Substitutions in a nanobody against a Neisseriales Nudix hydrolase domain-containing protein

Target sequence, possibly one domain of the protein: MISVDIAGTRFNLRAAAIIEHEGKVLLHRLIRDDFWTLPGGRVEPDEEAPQTVEREIFEELGETVRCGEMVMLIENFFTAGGQRNHELGLYFQVHLAAGSALPSRATPFAIEDGGARLEFDWFSREQLGELRILPQPMKDMLISEDRSLRHVINRE

Starting nanobody (VHH), numbered sequentially like the target: EVQLVESGGGLVQPGGSLRLSCAASGFTISDYATAWYRQAPGKGRELVAGITFSNFKYYADSVKGRFTISRDNAKNTLYLQMNSLRPEDTAVYYCAASKTGGFGREYGMEYWGQGTLVTVSS

The two are predicted to dock like this:
Amino acid sequence: MISVDIAGTRFNLRAAAIIEHEGKVLLHRLIRDDFWTLPGGRVEPDEEAPQTVEREIFEELGETVRCGEMVMLIENFFTAGGQRNHELGLYFQVHLAAGSALPSRATPFAIEDGGARLEFDWFSREQLGELRILPQPMKDMLISEDRSLRHVINRE
Amino acid sequence: EVQLVESGGGLVQPGGSLRLSCAASGFTISDYATAWYRQAPGKGRELVAGITFSNFKYYADSVKGRFTISRDNAKNTLYLQMNSLRPEDTAVYYCAASKTGGFGREYGMEYWGQGTLVTVSS
Repeated sequence: MISVDIAGTRFNLRAAAIIEHEGKVLLHRLIRDDFWTLPGGRVEPDEEAPQTVEREIFEELGETVRCGEMVMLIENFFTAGGQRNHELGLYFQVHLAAGSALPSRATPFAIEDGGARLEFDWFSREQLGELRILPQPMKDMLISEDRSLRHVINRE
Repeated sequence: EVQLVESGGGLVQPGGSLRLSCAASGFTISDYATAWYRQAPGKGRELVAGITFSNFKYYADSVKGRFTISRDNAKNTLYLQMNSLRPEDTAVYYCAASKTGGFGREYGMEYWGQGTLVTVSS
């Protein structure tokens, strides 16, 4: 995966999936975190970001999805666990397979991923406003109806 | 008309190799999720390997490291290179494609070939 230390800052390249069904969006969180974010993961060396999206969703959820258009690119600067992070996040619209049982699966549900537990749930647009969702520009985009491609800088 | 036609099956000794081909017509193979499935006598059909819409490649644990899935968009053809074959690889192999569905347990593939028999025995 593309996650490297450069001069005391951790650089990450991340691709994330916007999965929507009947006016709700799928979010996940580490079970112990107090914030939600989009499903996805770090890009592997020599991997295109759409491949990352389709791989991560298949590995985490067993779903074959179609990665659609990129709708947001975020330069994200934050500190987690005392570590400065510089992350380039690529955000894609994603389409579920016809006949997918994911929207009808009981939620919240959890999976094990690399020794961590991830919780998944569906949220309506109205519910998003009451949640802590990071990074903030991604939350703002999910609440809006505008899916025009935007480049955003976020400092926390 | 959408068609998938498999070829390349046959009789091979353990440790041998075969290359299966699946020629697609009536659609552009790169626009579809594509996969190879197999069905051994008396057993259910199982996913062997798949390629998603953006070219992520999946392999079942039983074949990982021995089989390679690929596609040639210029020839509109899906391939399965099978190396180090074992008697338990004996099955009818099916090519499958889907634009709106996918491979995996919870949904089906839209189009299927008629199958090609692979027999691995001494």

The site spanned a target helix carrying E54 and F58, a loop and strand from E63 to R66, and a loop around A97. The binder's CDR2 mainly covered the helix, CDR3 met F58 and both loops, and CDR1 reached R66. All structures and outcomes here were predicted computationally, and none was tested by experiment. Each design was made from, and compared with, the best so far, called the incumbent.

The complex with the binder bearing S54I+G102K+Y107R was predicted to be far looser, and no reliable pose emerged. Binder S54 had hydrogen-bonded to target E54, and binder Y107 to the backbone of target T64. Isoleucine lacks serine's hydroxyl, a plausible cost, though no substitution was isolated.

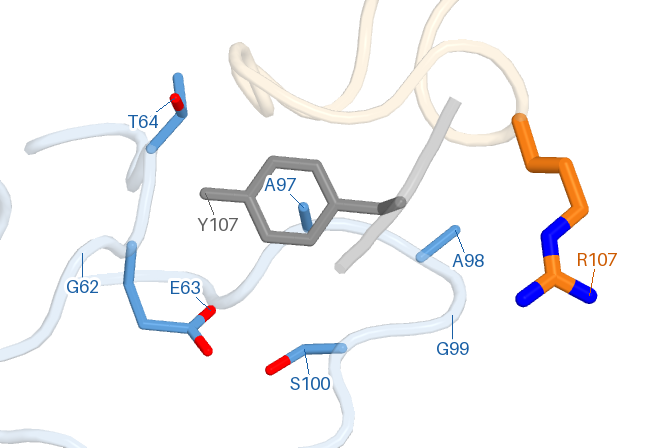
Y107R on the earlier pose near target E63, T64 and A97, with the old side chain gray, the new one orange and target residues blue. These views use one predicted model apiece and draw its polar contacts as dashes; the discussion ignores those that don't recur across predictions.

Introducing D31Q+T52Y sharply decreased predicted affinity and left the binder's placement uncertain. Binder D31 had made a backbone hydrogen bond with target R66, while binder T52 had hydrogen-bonded to target E54. Tyrosine may have been too long to replace threonine there.

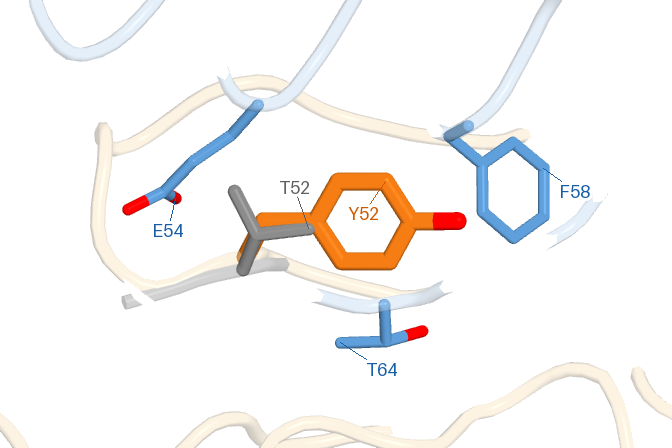
T52Y on the earlier pose, near target E54, F58 and T64.

Given N55G+Y107E, modelled binding stayed about level, and the incumbent remained. The binder lost N55's hydrogen bond to target Q51 and Y107's contacts with both target loops. New backbone hydrogen bonds, from binder S54 to target Q51 and binder G104 to target T64, may have compensated.

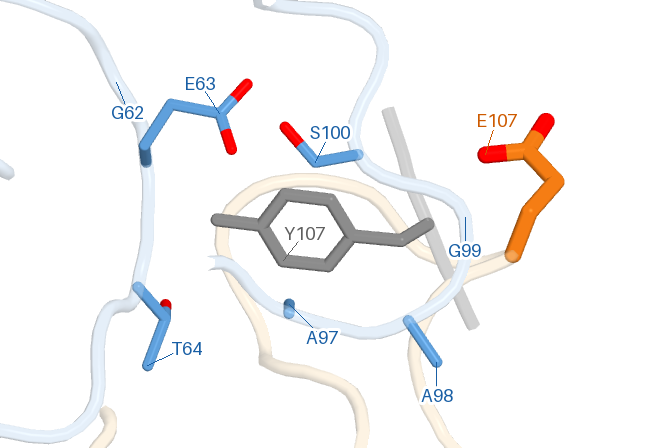
Y107E near target E63, T64 and A97.

N55D+F103H+Y107R seemed to diminish predicted affinity greatly, with no dependable pose. Binder F103 had rested against target F58, and the smaller, more polar histidine may have suited that ring poorly. The other substitutions could also have contributed.

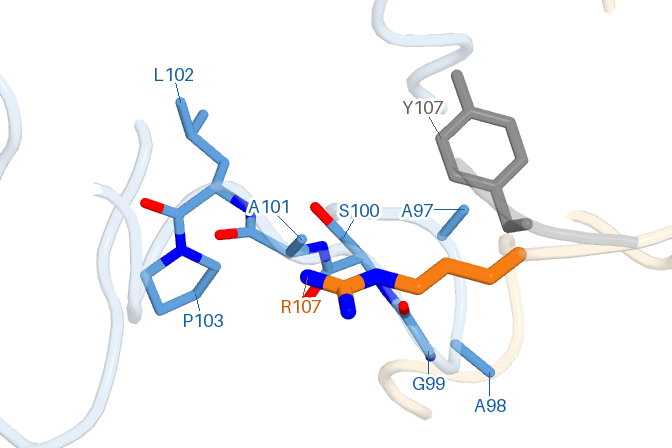
Y107R on the earlier pose, near target A97 through P103.

For the N55S+F103H variant, computed binding deteriorated severely, again without a settled pose. Since binder N55 had been replaced once without net loss, suspicion fell on F103H and its contact with target F58, although it was never tried alone.

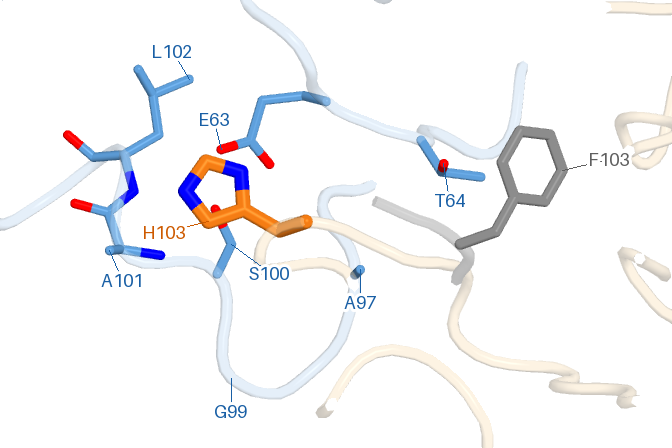
F103H on the earlier pose, near target E63, T64 and A97.

With G104L, the complex was predicted to be much looser. Binder G104 had made no consistent target contact and the variant could not be placed reliably, so contacts did not explain the loss. Glycine may have permitted a backbone shape that this version of CDR3 needed.

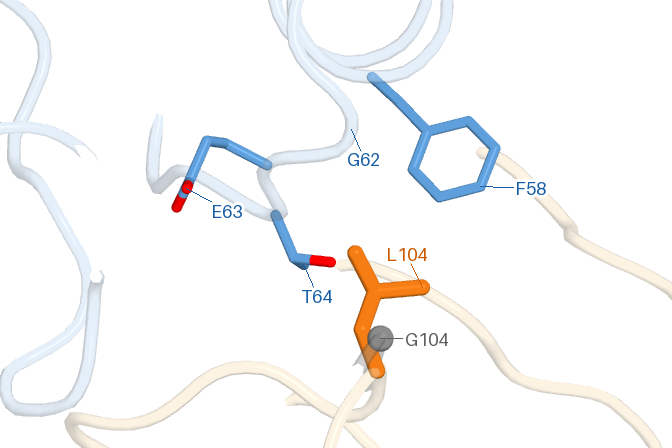
G104L near target F58, G62, E63 and T64.

Introducing F53W increased predicted affinity, and this design became the incumbent. Like phenylalanine, binder W53 lay against target T64, V65 and R66 and made a backbone hydrogen bond to target E54. The larger ring probably covered that stretch better, outweighing the contacts that binder S54 and N55 lost with target Q51. A close approach of like charges, binder E106 and target E63, also disappeared.

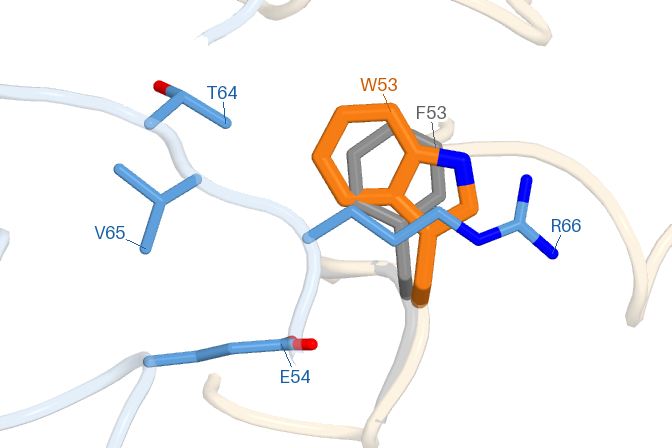
F53W near target E54, T64, V65 and R66.

Given K99E+G102I+Y107W, modelled binding dropped steeply and no clear pose remained. Binder K99 had only grazed target R66, and binder G102 target T64 and A97, whereas binder Y107 had hydrogen-bonded to target E63. Added bulk and a reversed charge may have disturbed CDR3.

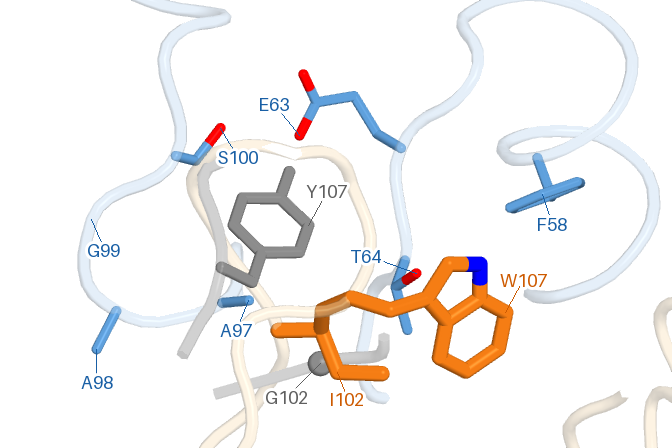
Y107W and G102I on the earlier pose, near target E63, T64 and A97.

G102N seemed to diminish predicted affinity. The binder's new asparagine hydrogen-bonded to target E63 and T64, but binder Y107 lost its bond to that glutamate, and binder T52 and W53 each lost a contact with target E54. The local gains apparently did not repay the losses elsewhere.

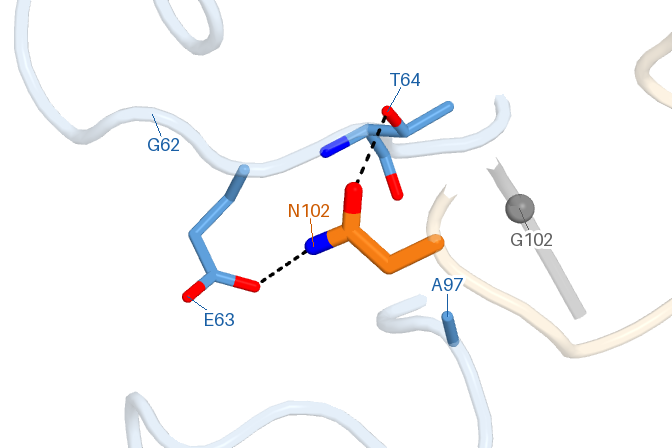
G102N near target G62, E63, T64 and A97.

For S54K+F56R+G101I, computed binding deteriorated greatly, leaving no trustworthy pose. Binder S54 had hydrogen-bonded to target E54, and binder F56 had lain across target E54, R55 and F58. Long cationic side chains may have fitted poorly beside target R55, though G101I could also have been responsible.

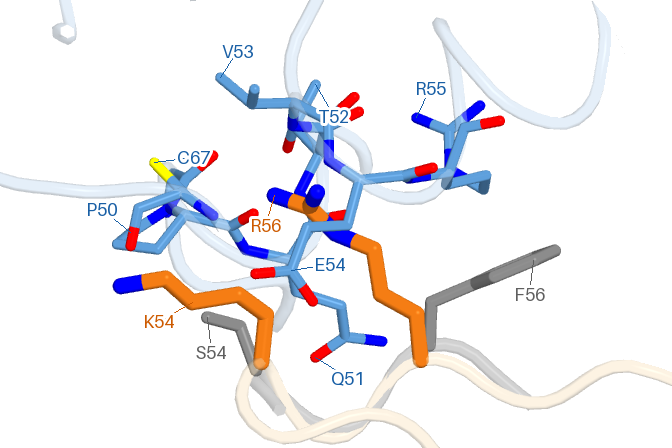
S54K and F56R on the earlier pose, near target P50, Q51, E54 and R55.

The complex with the binder bearing A33L+Y58H was predicted to be tighter, and both substitutions were carried forward. Binder L33 reached target T64, which alanine had not, while binder H58 kept tyrosine's contact with target F58. Extra nonpolar packing was a plausible cause, despite some lost contact with target E54, but neither substitution was tested separately.

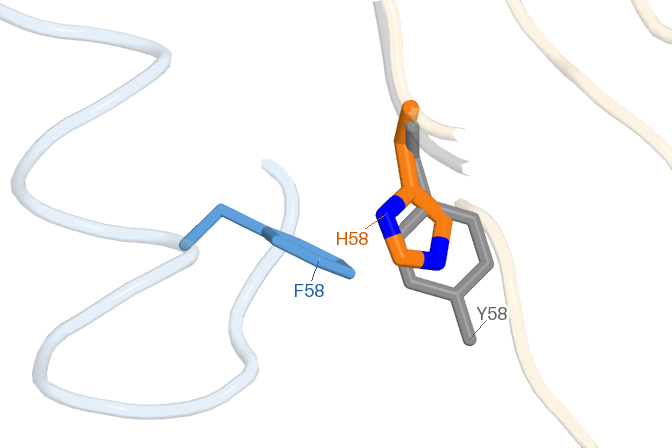
Y58H beside target F58.

Introducing G104L into this incumbent greatly decreased predicted affinity. The leucine touched target F58, but binder Y107 lost its hydrogen bond to target E63 and its packing against target A97. Accommodating leucine may have strained the rest of this loop.

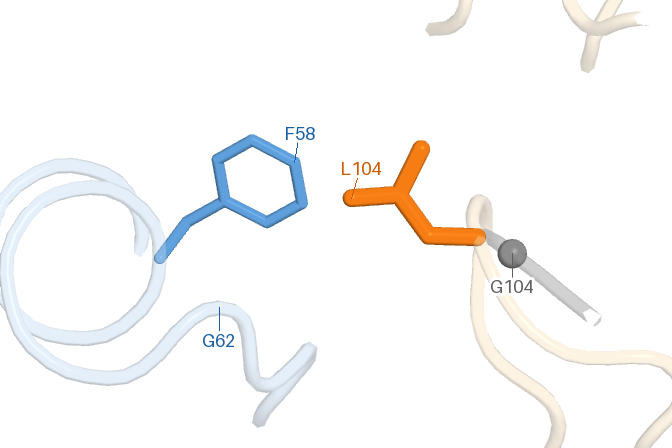
G104L near target F58 and G62.

Given G102N+M109L, modelled binding dropped. Binder N102 hydrogen-bonded to target T64, binder D31 gained a salt bridge with target R66, and binder position 109 still made no lasting contact. Only binder Y107's contact with target A97 was lost, so the contacts explained little.

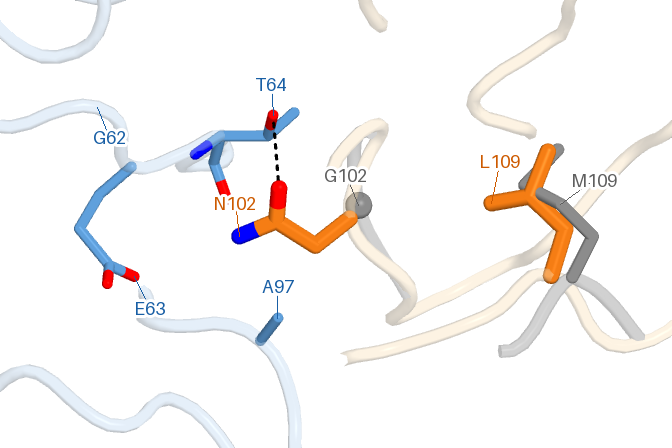
G102N and M109L, with target G62, E63, T64 and A97.

T52R+W53N+N55S seemed to diminish predicted affinity drastically, with no credible pose. It removed binder T52's hydroxyl, a partner for target E54, and the binder ring covering target T64 through R66. Losing both probably undermined CDR2's hold.

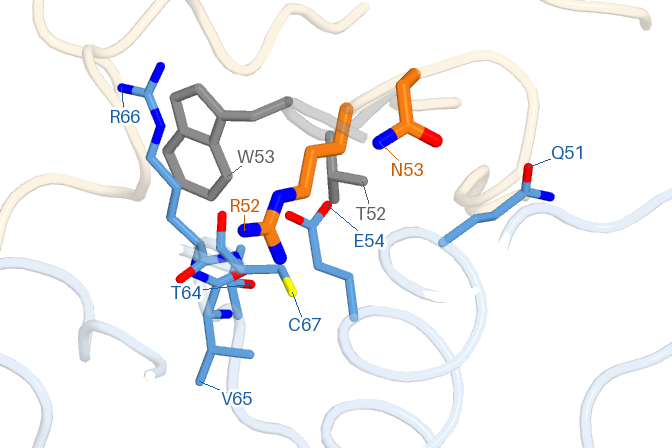
T52R and W53N on the earlier pose, near target E54, T64, V65 and R66.

For F56W+Y107E, computed binding persisted about unchanged, and the incumbent stayed. Binder W56 kept phenylalanine's helix contacts and added target Q51, while binder E107 gave up tyrosine's loop contacts and binder L33 left target T64. Gains on the helix may have balanced losses on the loops.

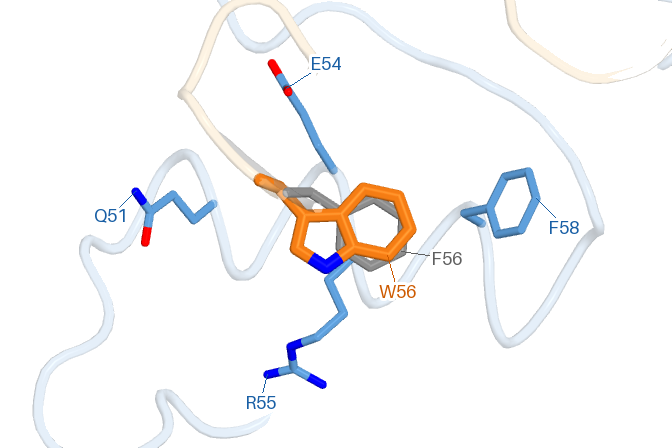
F56W near target Q51, E54, R55 and F58.

With D31F+F103M, the complex was predicted to be far looser. Binder F31 merely brushed target R66, without aspartate's backbone hydrogen bond, and binder L33 lost target T64. Binder M103 preserved the contacts with target F58 and T64. That pointed toward the loss of an acid near target R66, though methionine may also have packed less well than a ring.

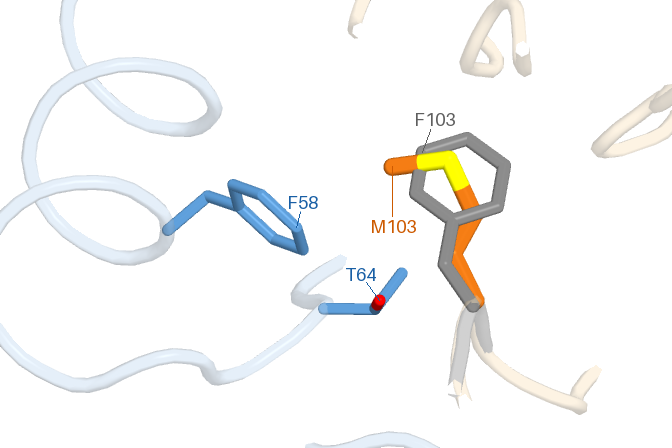
F103M near target F58 and T64.

Introducing G101S sharply decreased predicted affinity. Binder G101 had lightly touched target T64 and A97. Serine skimmed only the latter, and binder Y107 lost its packing there. Such small changes hardly explained the result, suggesting that the loop relied on glycine's backbone freedom.

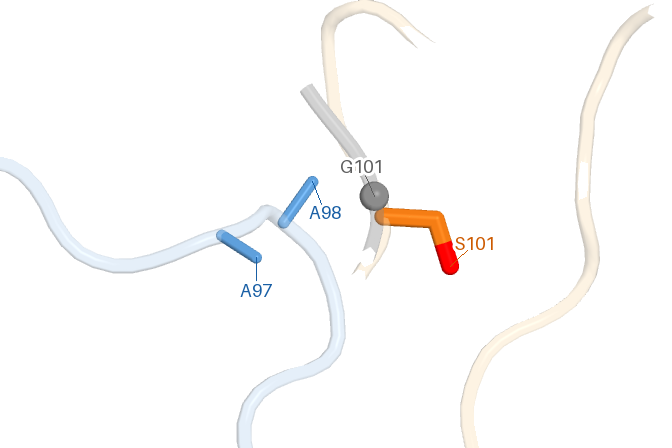
G101S near target A97 and A98.

Given T100S+G102N+G104L, modelled binding rose, and all three were kept. Binder S100 rested against target A97, replacing threonine's backbone hydrogen bond with target A98. Binder N102 now bonded to the backbone of target G62, and binder L104 lay against target F58 and G62. The backbone bond to target T64 passed from binder F103 to G101. Binder D31 gained a salt bridge with target R66 and binder W53 regained its bond to target E54, while binder Y107 lost contacts with target E63 and A97. G102N and G104L had each been unfavorable alone, so CDR3 probably rearranged in a way that depended on the combination. The role of T100S was not isolated.

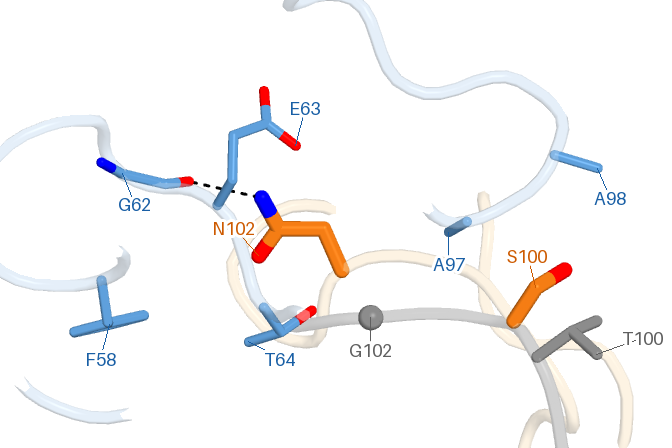
G102N and T100S near target G62, T64, A97 and A98.

The best design overall carried A33L+F53W+Y58H+T100S+G102N+G104L. It was predicted to bind far better than the start, with a confidently modelled interface.

Final sequence: EVQLVESGGGLVQPGGSLRLSCAASGFTISDYLTAWYRQAPGKGRELVAGITWSNFKHYADSVKGRFTISRDNAKNTLYLQMNSLRPEDTAVYYCAASKSGNFLREYGMEYWGQGTLVTVSS

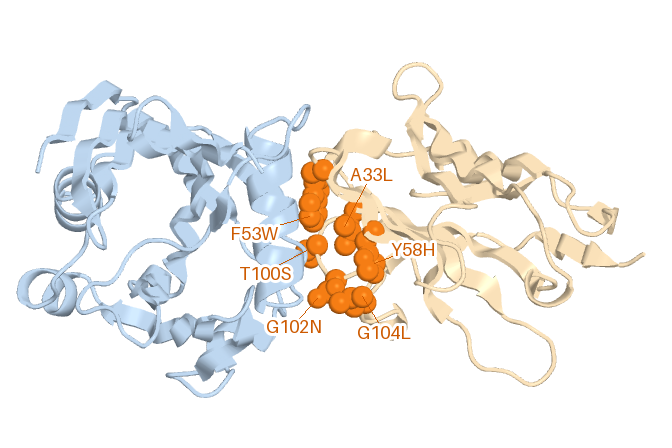
The whole final complex, with the target pale blue, the binder pale orange and side chains differing from the start as orange spheres.

The predictions favored small hydroxyl side chains at binder 52 and 54 to hydrogen-bond with target E54, and a large aromatic at binder 53 over target T64 through R66. Target F58 was surrounded by the rings of binder F56, H58 and F103, joined by L104, while binder L33 met target T64. Charges paired binder D31 with target R66 and binder R105 with target E63. Of these preferences, only tryptophan at 53 was established by a single substitution.

They also favored keeping glycine at binder 101 and taking binder S100, N102 and L104 as a set. The changes to avoid were G102N or G104L alone and, on the weaker evidence of combined substitutions, bulky residues at binder 52 or 54, histidine at 103 and loss of the aspartate at 31.